# Nanobody substitutions against a polyketide cyclase

The target is a polyketide cyclase, possibly a single domain of the full protein. Its binding site spans strands, helices and loops, mixing hydrophobic side chains with several acidic ones.

Target sequence: MSFDAHHISQTIRRDPSDIAVFGGNPANLPQWAAGLSEGIRNEEGRWITDSPMGEVEVKFRPGIEFGILDHDVIFPDGTSMHNPLRVLHNDDVSEVVFTVYRLPNVSDEEFARDIAAVEKDLERLRDVLEG

Starting nanobody (VHH) sequence: EVQLVESGGGVVQPGRSLRLSCAASGFTLSDPKMHWVRQAPGKGLEWIGNISPDGSAFYNPSLKSLVTISRDDSTNTLYLQMNSLRAEDTAIYYCARFGSGSSTIYNLEYFLSWGKGTLVTVSS

A model of the two together, with the target as the first chain:
């Protein structure tokens, strides 16, 4: 069974490598990802943040040098959420693409709010990188 | 429309037990993870625990020995059993679910569906 997918893109006027180095560094997530604004820390090679459910791990896949910023968010109850995030070359600019999947029982309103939150995060990433 | 309606609150003596209910409509309660949270007077939201589609529950460690989450799929109803109640358990209790799978929406402010709450007052 496939899920509906919504690909959210943001044009950023920086080299893809600069975006990938910045966005692929978990230490920088609090600067642009609203859900991590209270910070993230490295504990023995694991990137950990606090949540109301307890400690959450953010784990990036290999491939940041190729614009692969995919990462998993792992909750204390074993829930794992995968965020596809890519930096694509577009001549003298870059395109940053975040994919949101509509999971079962997510309403239209809930999905739209998730999309809007991701749009806002990507705008903040652009502003940080272009500023 | 998704709706969650909590009930079963009231005034209860310390040391007693209480079971709260959350009636769900507009979705099948067993499809998402379902959560209980509470807010004591003048305090922030406190997560109590959740129940997964497969029926397994996970609890806030500080409350684990005092609470049990269950659900009845035939009535589409979520339950919170609370034992050995204390004055500090006085709060408004809410049932809730997360909206989407995006990592940017994993804190309590991004619960997209939750009820109006039911007040529990623990007093002698």
């Amino acid at each position: 069974m496939s899920f509906d997918a919504h690909h959210i893109s943001q044009t950023i006027r920086r080299d893809p490598s600069d975006i990938a180095v910045f966005g692929g560094n978990p230490a920088n997530l609090p600067q642009w990802a609203a859900g991590l604004s209270e910070g993230i820390r490295n504990e023995e090679g694991r990137w950990i943040t606090d949540s109301p459910m307890g400690e959450v791990e953010v784990k990036f896949r290999p491939g940041i040098e190729f614009g692969i910023l995919d990462h998993d968010v792992i909750f204390p109850d074993g829930t794992s959420m995968h965020n596809p995030l890519r930096v694509l070359h577009n001549d003298d600019v870059s395109e940053v693409v975040f994919t949101v999947y509509r999971l079962p029982n997510v309403s239209d309103e809930e999905f739209a709010r998730d999309i809007a939150a991701v749009e806002k995060d990507l705008e903040r990433l652009r502003d940080v990188l272009e500023g | 429309e998704v709706q969650l309606v909590e009930s079963g609150g009231g005034v209860v003596q310390p040391g007693r037990s209480l079971r709260l209910s959350c009636a769900a409509s507009g979705f099948t309660l067993s499809d998402p993870k379902m959560h209980w949270v509470r807010q004591a007077p003048g305090k922030g939201l406190e997560w109590i625990g959740n129940i997964s589609p497969d029926g397994s529950a996970f609890y806030n460690p500080s409350l684990k020995s005092l609470v049990t989450i269950s659900r009845d799929d035939s009535t589409n109803t979520l339950y919170l059993q609370m034992n050995s109640l204390r004055a500090e358990d006085t709060a408004i209790y809410y049932c809730a679910r997360f909206g989407s799978g995006s990592s940017t929406i994993y804190n309590l402010e991004y619960f997209l569906s939750w009820g109006k709450g039911t007040l529990v007052t623990v007093s002698s």

Numbering is sequential along each chain and follows no antibody scheme. Every substitution is in the binder, and each mutant is built on and compared with the running best, initially the starting design. All structures and changes in binding are computed predictions, unconfirmed by measurement.

## Ile105 to Trp

Tryptophan in place of Ile105, in CDR3, is predicted to be harmless but brings no gain, so isoleucine stays. Ile105 has no consistent partner in the starting design. The larger indole reaches target Phe75 and the binder shifts, so an added contact need not mean a better design.

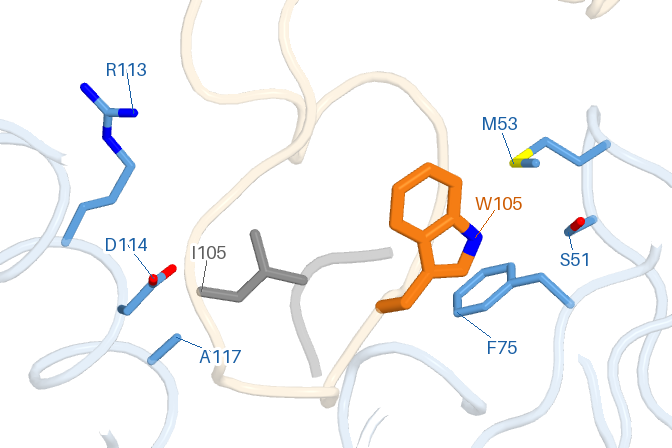
Tryptophan in place of Ile105 near target Met53, Phe75 and Asp114, with the old side chain gray, the new one orange and target residues blue. Dashes in these pictures mark polar contacts in a single prediction; some don't hold up in repeat predictions, and the text doesn't count them.

## Phe98 to Trp

With tryptophan in place of the binder's Phe98, the mutant scores level with the running best and is set aside. Either ring at this CDR3 position rests against target Met53, suggesting that the extra aromatic surface has little to add.

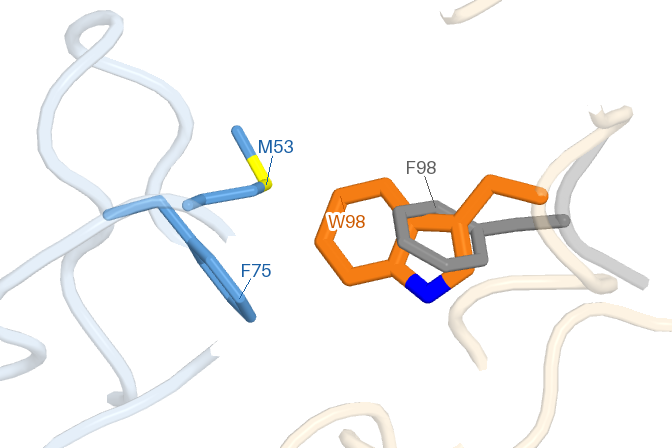
Tryptophan in place of binder Phe98, beside target Met53 and Phe75.

## Ile105 to His, Leu112 to Tyr

Histidine in place of Ile105 and tyrosine in place of Leu112, both in CDR3, are together predicted to be neutral and are not kept. His105 lies against target Phe98 and Val118 and hydrogen-bonds to target Asp121 and, through its backbone, Asn83. Tyr112 loses leucine's contact with target Glu110, so gains and losses may cancel.

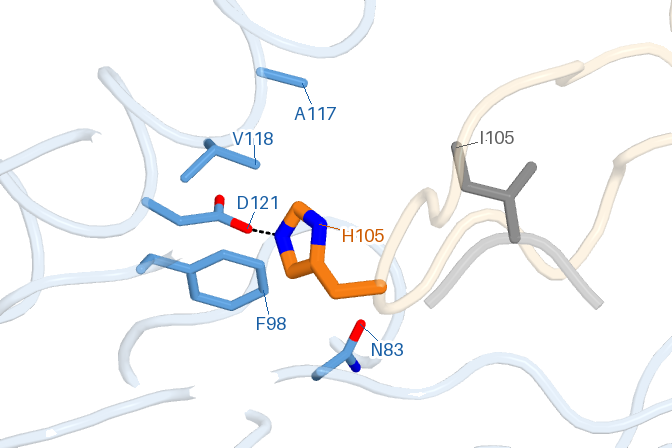
Histidine in place of Ile105 near target Asn83, Phe98, Val118 and Asp121, with the old binder overlaid on the new pose.

## Ser52 to Ile, Phe111 to Ser

Isoleucine in place of Ser52 with serine in place of Phe111 scores far above the starting design and becomes the running best. Neither old residue holds a lasting contact. Ile52, in CDR2, now leans on target Asp77, while Ser111, in CDR3, only grazes target Met53.

The binder's framework gains contacts too: Leu45 meets target Pro52, and Trp47 reaches target Gly54 and Pro76. Removing a bulky ring may let it settle against these loops, though neither substitution is tested alone.

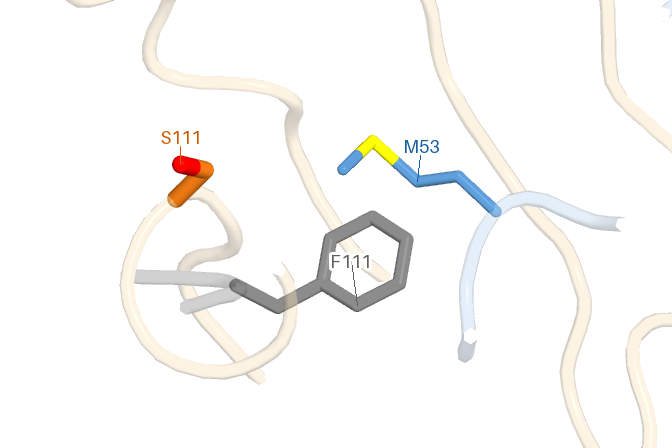
Serine in place of Phe111 near target Met53, with the old binder overlaid on the new pose.

## Asn50 to Phe, Ser103 to Lys

Phenylalanine in place of Asn50 (CDR2) with lysine in place of Ser103 (CDR3) is predicted to be very harmful, and both are dropped. Phe50 touches target Asp77 but cannot supply asparagine's hydrogen bond. Lys103 stays against target Phe98 but loses serine's hydrogen bond to target Asp114. The binder moves, and its Lys33 loses the salt bridge to target Asp77. Poorer pairing with these carboxylates is a plausible cause.

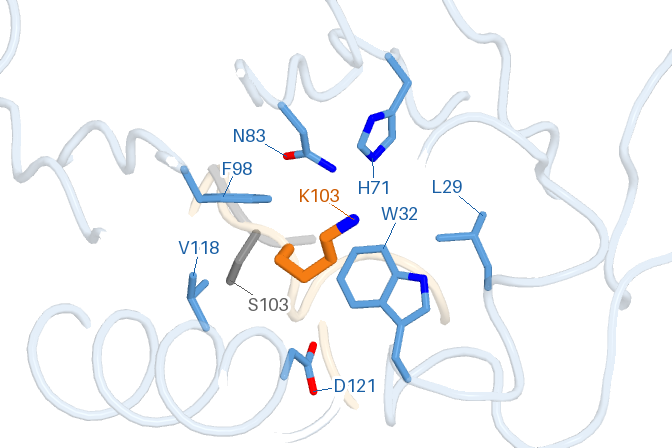
Lysine in place of Ser103, with target Trp32, His71, Phe98 and Asp121.

## Gly99 to Ser, Ser100 to Val

Serine in place of Gly99 and valine in place of Ser100 score about even with the running best, which stands. Both old CDR3 residues only brush the target. Ser99 adds a hydrogen bond to target Glu110 and Val100 meets target Met81. Both pairings suit the side chains, and the contacts do not explain the lack of gain.

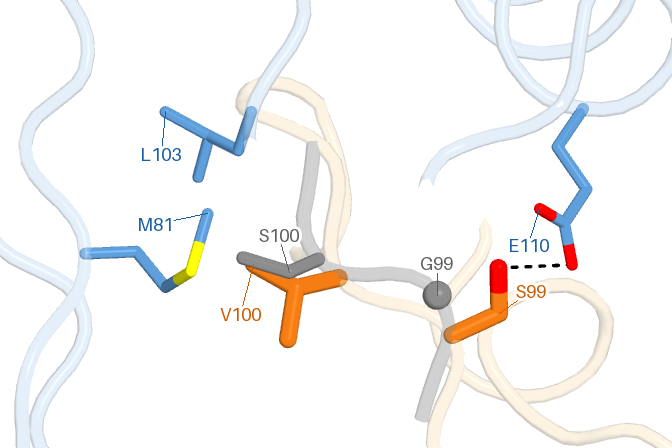
Serine in place of Gly99 and valine in place of Ser100, near target Met81, Leu103 and Glu110.

## Arg97 to His, Ile105 to Leu

The mutant with histidine in place of Arg97 and leucine in place of Ile105 scores far below the running best and is discarded. In the running best's CDR3, Arg97 forms a salt bridge with target Glu110, and Ile105 now nestles among target Leu36, Val58, His71 and Val73. A shorter, mostly neutral histidine would probably lose the bridge, and leucine branches differently. The mutant cannot be placed reliably on the target, however, so no new contacts can support either explanation.

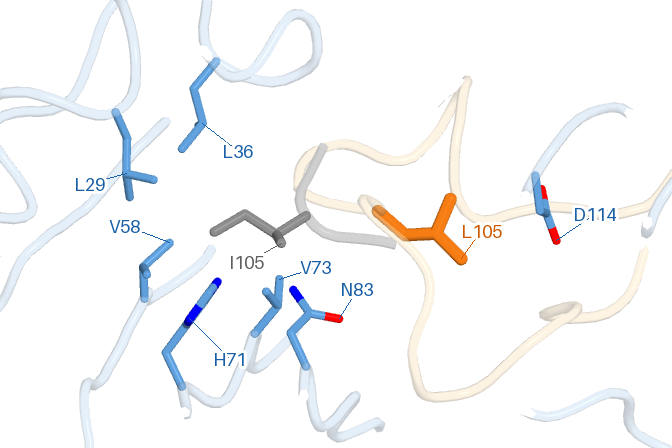
Leucine in place of Ile105, with target Leu36, Val58, His71 and Val73.

## Gly101 to Ser

Serine in place of Gly101, in CDR3, is predicted to be helpful and joins the running best. Glycine only skims target Met81 and Asp114. Serine sits against target Phe111 and Asp114, hydrogen-bonding to the aspartate through both backbone and side chain. The gain belongs to this single substitution, probably because a small hydroxyl donor suits the carboxylate.

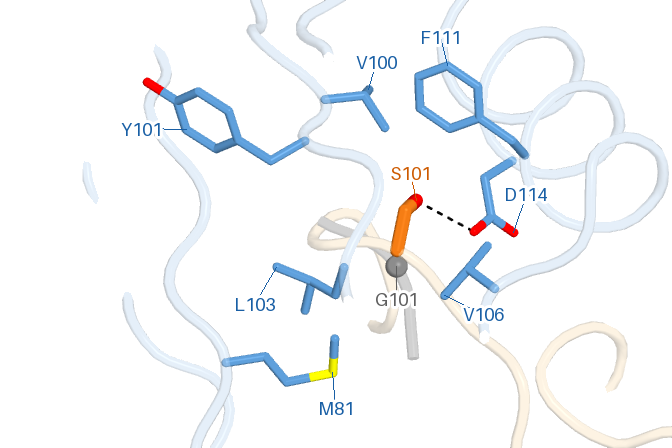
Serine in place of Gly101, near target Met81, Phe111 and Asp114.

## Ile105 to Val, Leu112 to Phe

Valine in place of Ile105 with phenylalanine in place of Leu112 is predicted to be strongly harmful and is not retained. Of isoleucine's largely hydrophobic partners, the shorter valine keeps only target Val73. Leu112 covers target Pro52 and Met53, whereas Phe112 meets only the methionine. Thinner packing at either CDR3 position could account for the decline.

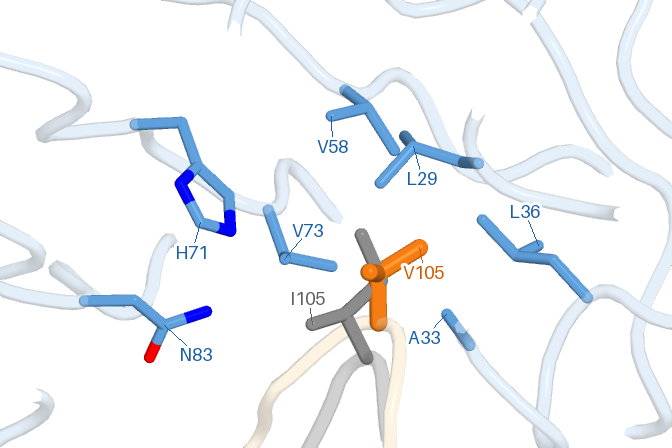
Valine in place of Ile105, with target Leu36, Val58, His71 and Val73.

## Asp31 to Ser, Leu108 to Ser

Serines in place of Asp31 and Leu108 are predicted to be harmless, without displacing the running best. In CDR1, either residue at position 31 hardly reaches target Asn105. In CDR3, leucine's packing against target Ser51 and Met53 gives way to glancing contacts. Neither original side chain appears essential.

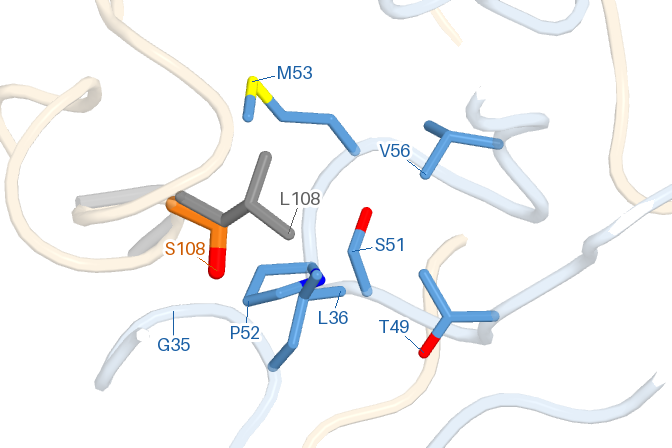
Serine in place of Leu108, near target Gly35, Ser51, Pro52 and Met53.

## Tyr106 to Arg, Leu112 to Val

With arginine in place of Tyr106 and valine in place of Leu112, the mutant scores far below the running best and is dropped. Tyr106, in CDR3, lies among target Trp32, Ala33, His71, Phe98, Val118 and Asp121, hydrogen-bonding to the histidine. Arg106 instead forms a salt bridge with target Asp114, Val112 loses hold of target Pro52 and Met53, and the binder shifts. The new charge pair seems a poor exchange for so much packing.

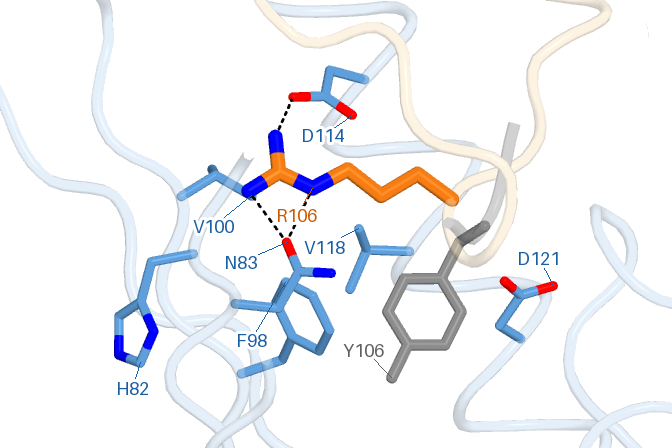
Arginine in place of Tyr106, with target Phe98, Asp114, Val118 and Asp121.

## Ile52 to Thr, Ser103 to Tyr

Threonine in place of Ile52 with tyrosine in place of Ser103 is predicted to be harmful, so neither is kept. Thr52 retains only a trace of isoleucine's contact with target Asp77. Ser103 fits against target Phe98 and Val100, while Tyr103 merely brushes target Asn83. The ring may be too large for serine's space, although the cost could come from either position.

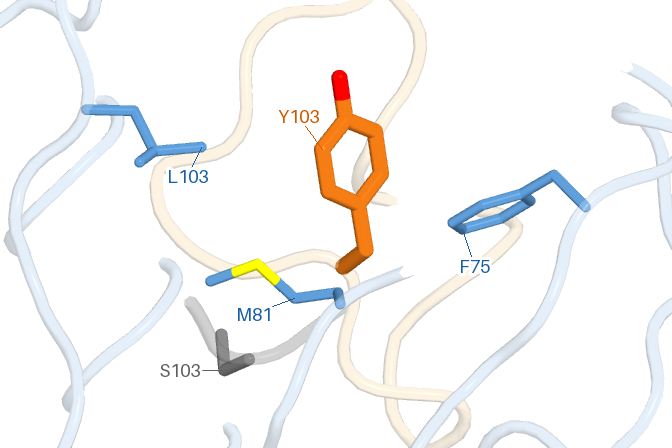
Tyrosine in place of Ser103 with target Phe75, Met81 and Leu103, the old binder overlaid on the new pose.

## Pro32 to Tyr, Gly99 to Ser

Tyrosine in place of Pro32 with serine in place of Gly99 scores above the running best, and both are carried forward. In CDR1, tyrosine reaches target Asn105 where proline has no regular partner. Ser99 keeps glycine's backbone hydrogen bond to target Arg113 and adds a side-chain bond to target Glu110. Since Ser99 brings no gain in the earlier mutant with binder Val100, the benefit may depend on Tyr32 or on the changed surroundings.

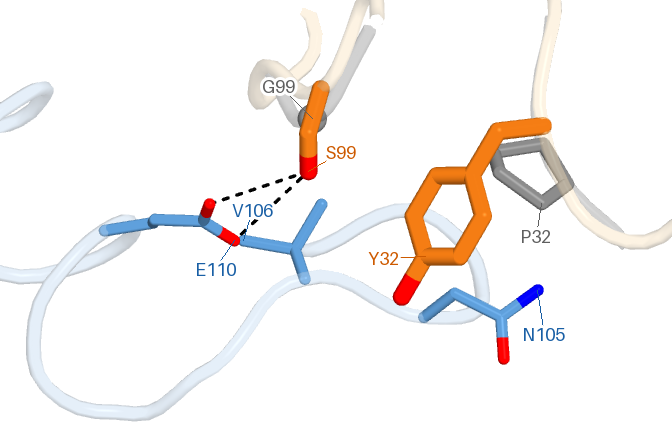
Tyrosine in place of Pro32 and serine in place of Gly99, near target Asn105, Val106 and Glu110.

## Phe98 to Leu, Tyr106 to Leu

Leucines in place of the binder's Phe98 and Tyr106 are predicted to be very harmful, and both CDR3 rings stay. Leu98 keeps target Met53 but loses target Met81. Leu106 still meets target Ala33 and Phe98 and gains a backbone bond with target Gly35, but gives up target Trp32 and His71. Hydrophobicity alone seems insufficient: ring shape or the tyrosine hydroxyl may matter.

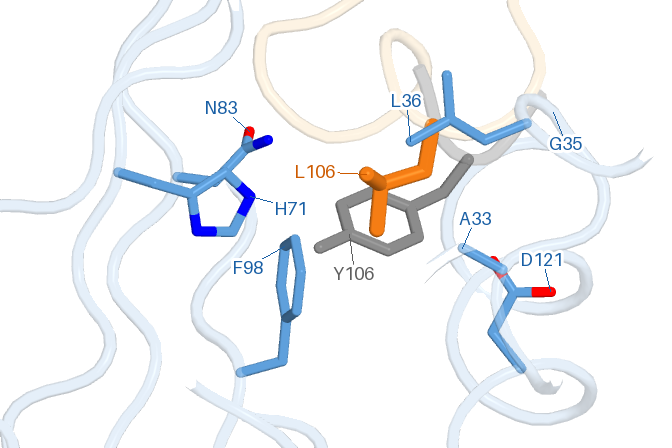
Leucine in place of Tyr106, near target Ala33, Gly35, His71 and Phe98.

## Thr104 to Ile

Isoleucine in place of Thr104 scores on a par with the running best, so threonine remains. Both lie against target Phe75 and Met81, and isoleucine also reaches target Val73. This CDR3 position apparently accepts either beta-branched residue, with no reward for extra hydrophobic surface.

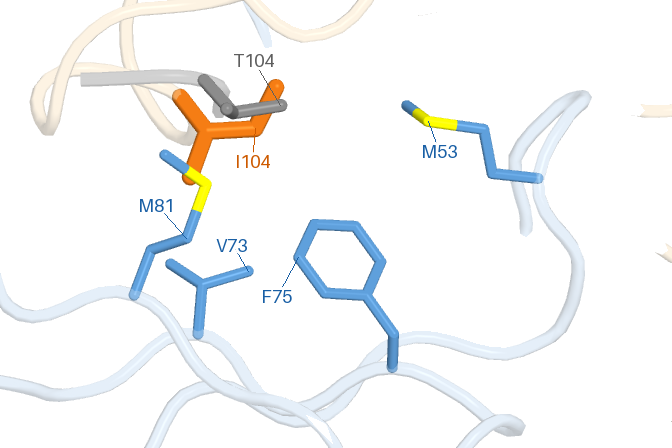
Isoleucine in place of Thr104, beside target Val73, Phe75 and Met81.

## Ser101 to Phe, Asn107 to Glu

Phenylalanine in place of Ser101 with glutamate in place of Asn107 scores far below the running best and is set aside. Both original CDR3 residues hydrogen-bond to target Asp114. Phe101 lies against target Val106, Glu110 and Asp114 without such bonds, and Glu107 meets target Ala117 instead. Trading donors for a nonpolar ring and a negative charge probably suits this acidic patch poorly, even though binder Ser103 picks up bonds to the aspartate.

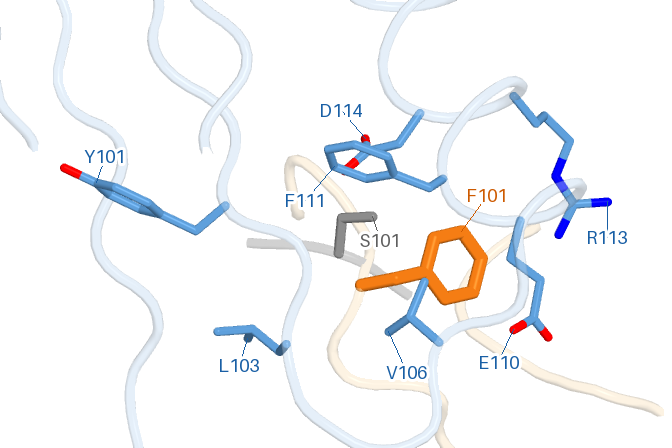
Phenylalanine in place of Ser101, near target Val106, Glu110 and Asp114.

## Ser100 to Arg, Ser102 to Asp

Arginine in place of Ser100 with aspartate in place of Ser102 is predicted to be severely harmful, leaving the running best unchanged. Ser100 touches the target only lightly, and Arg100 finds no stable partner. Asp102 contacts target Tyr101 and Leu103 but loses serine's hydrogen bonds to that tyrosine's backbone. Binder Ser101 also loses its backbone bond to target Asp114, suggesting that the charged pair disturbs this stretch of CDR3.

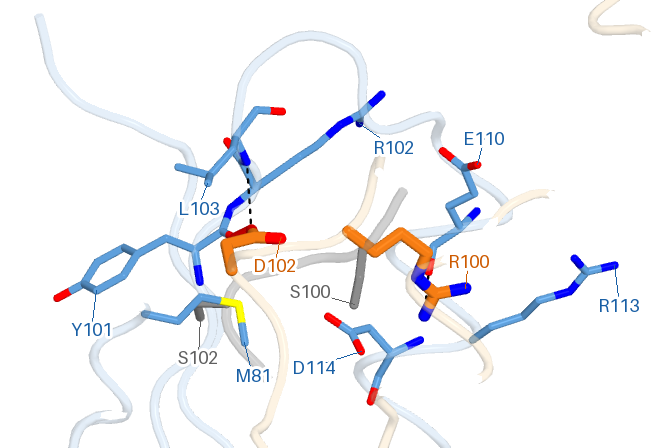
Arginine in place of Ser100 and aspartate in place of Ser102, with target Tyr101, Leu103 and Asp114.

## Asn50 to Tyr, Ser99 to Gly

With tyrosine in place of Asn50 and glycine in place of Ser99, the mutant scores far below the running best and is not kept. It removes the side chains that hydrogen-bond to target Asp77 and Glu110, and no dependable model of the complex emerges. Glycine is tolerated in earlier designs, which points toward the bulky ring at position 50 without isolating it.

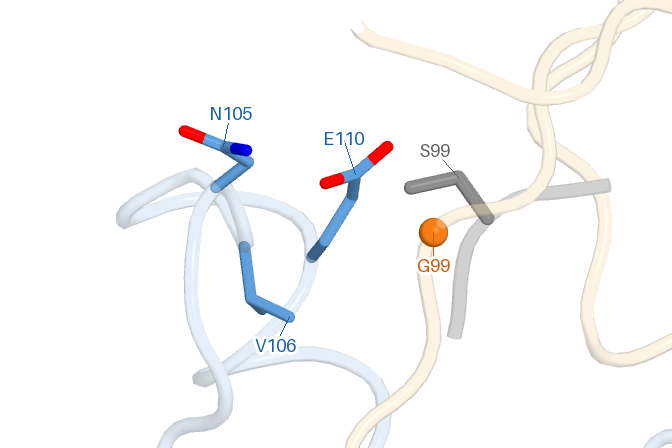
Glycine in place of Ser99, with target Asn105, Val106 and Glu110.

## The resulting design

The overall best carries tyrosine in place of Pro32, isoleucine in place of Ser52, and serines in place of Gly99, Gly101 and Phe111. It scores far above the starting design, and its interface is predicted with confidence.

Final sequence: EVQLVESGGGVVQPGRSLRLSCAASGFTLSDYKMHWVRQAPGKGLEWIGNIIPDGSAFYNPSLKSLVTISRDDSTNTLYLQMNSLRAEDTAIYYCARFSSSSSTIYNLEYSLSWGKGTLVTVSS

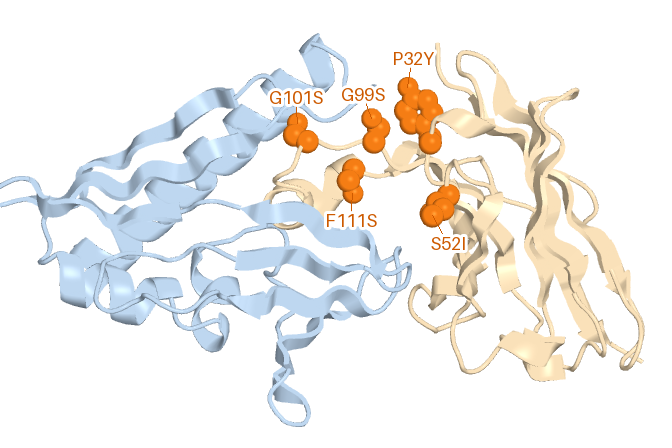
The whole final complex, with the target pale blue, the binder pale orange and side chains that differ from the start as orange spheres.

## What this target wants from a binder

The predictions favor hydrogen-bond donors and positive charges placed at the target's carboxylates. Target Asp114 takes binder Ser101 and Asn107, and target Glu110 takes binder Arg97 and Ser99. Target Asp77 takes binder Lys33 and Asn50, with Ile52 packed alongside. Small residues also suit binder positions 102 and 103, against a target strand. Only Ser101 has a benefit shown in isolation.

On the hydrophobic surface, the favored binder residues are Ile105 against target Val58 and Val73, and Tyr106 among target Trp32, His71 and Phe98. The target loop around Pro52 and Met53 is covered by binder Leu45, Trp47, Phe98 and Leu112, with a small serine at position 111. At the edge, binder Tyr32 rests on target Asn105. Binder positions 31, 104 and 108 tolerate the substitutions tried.

The predictions disfavor rings at binder positions 50, 101 and 103, new charges at 100, 102, 103 and 107, and substitutions that thin the packing at 105, 106 and 112. These warnings come from paired substitutions, so each position's share is uncertain. Extra contacts alone often bring no predicted gain, and are best sought where the existing hydrogen bonds and close packing can be preserved.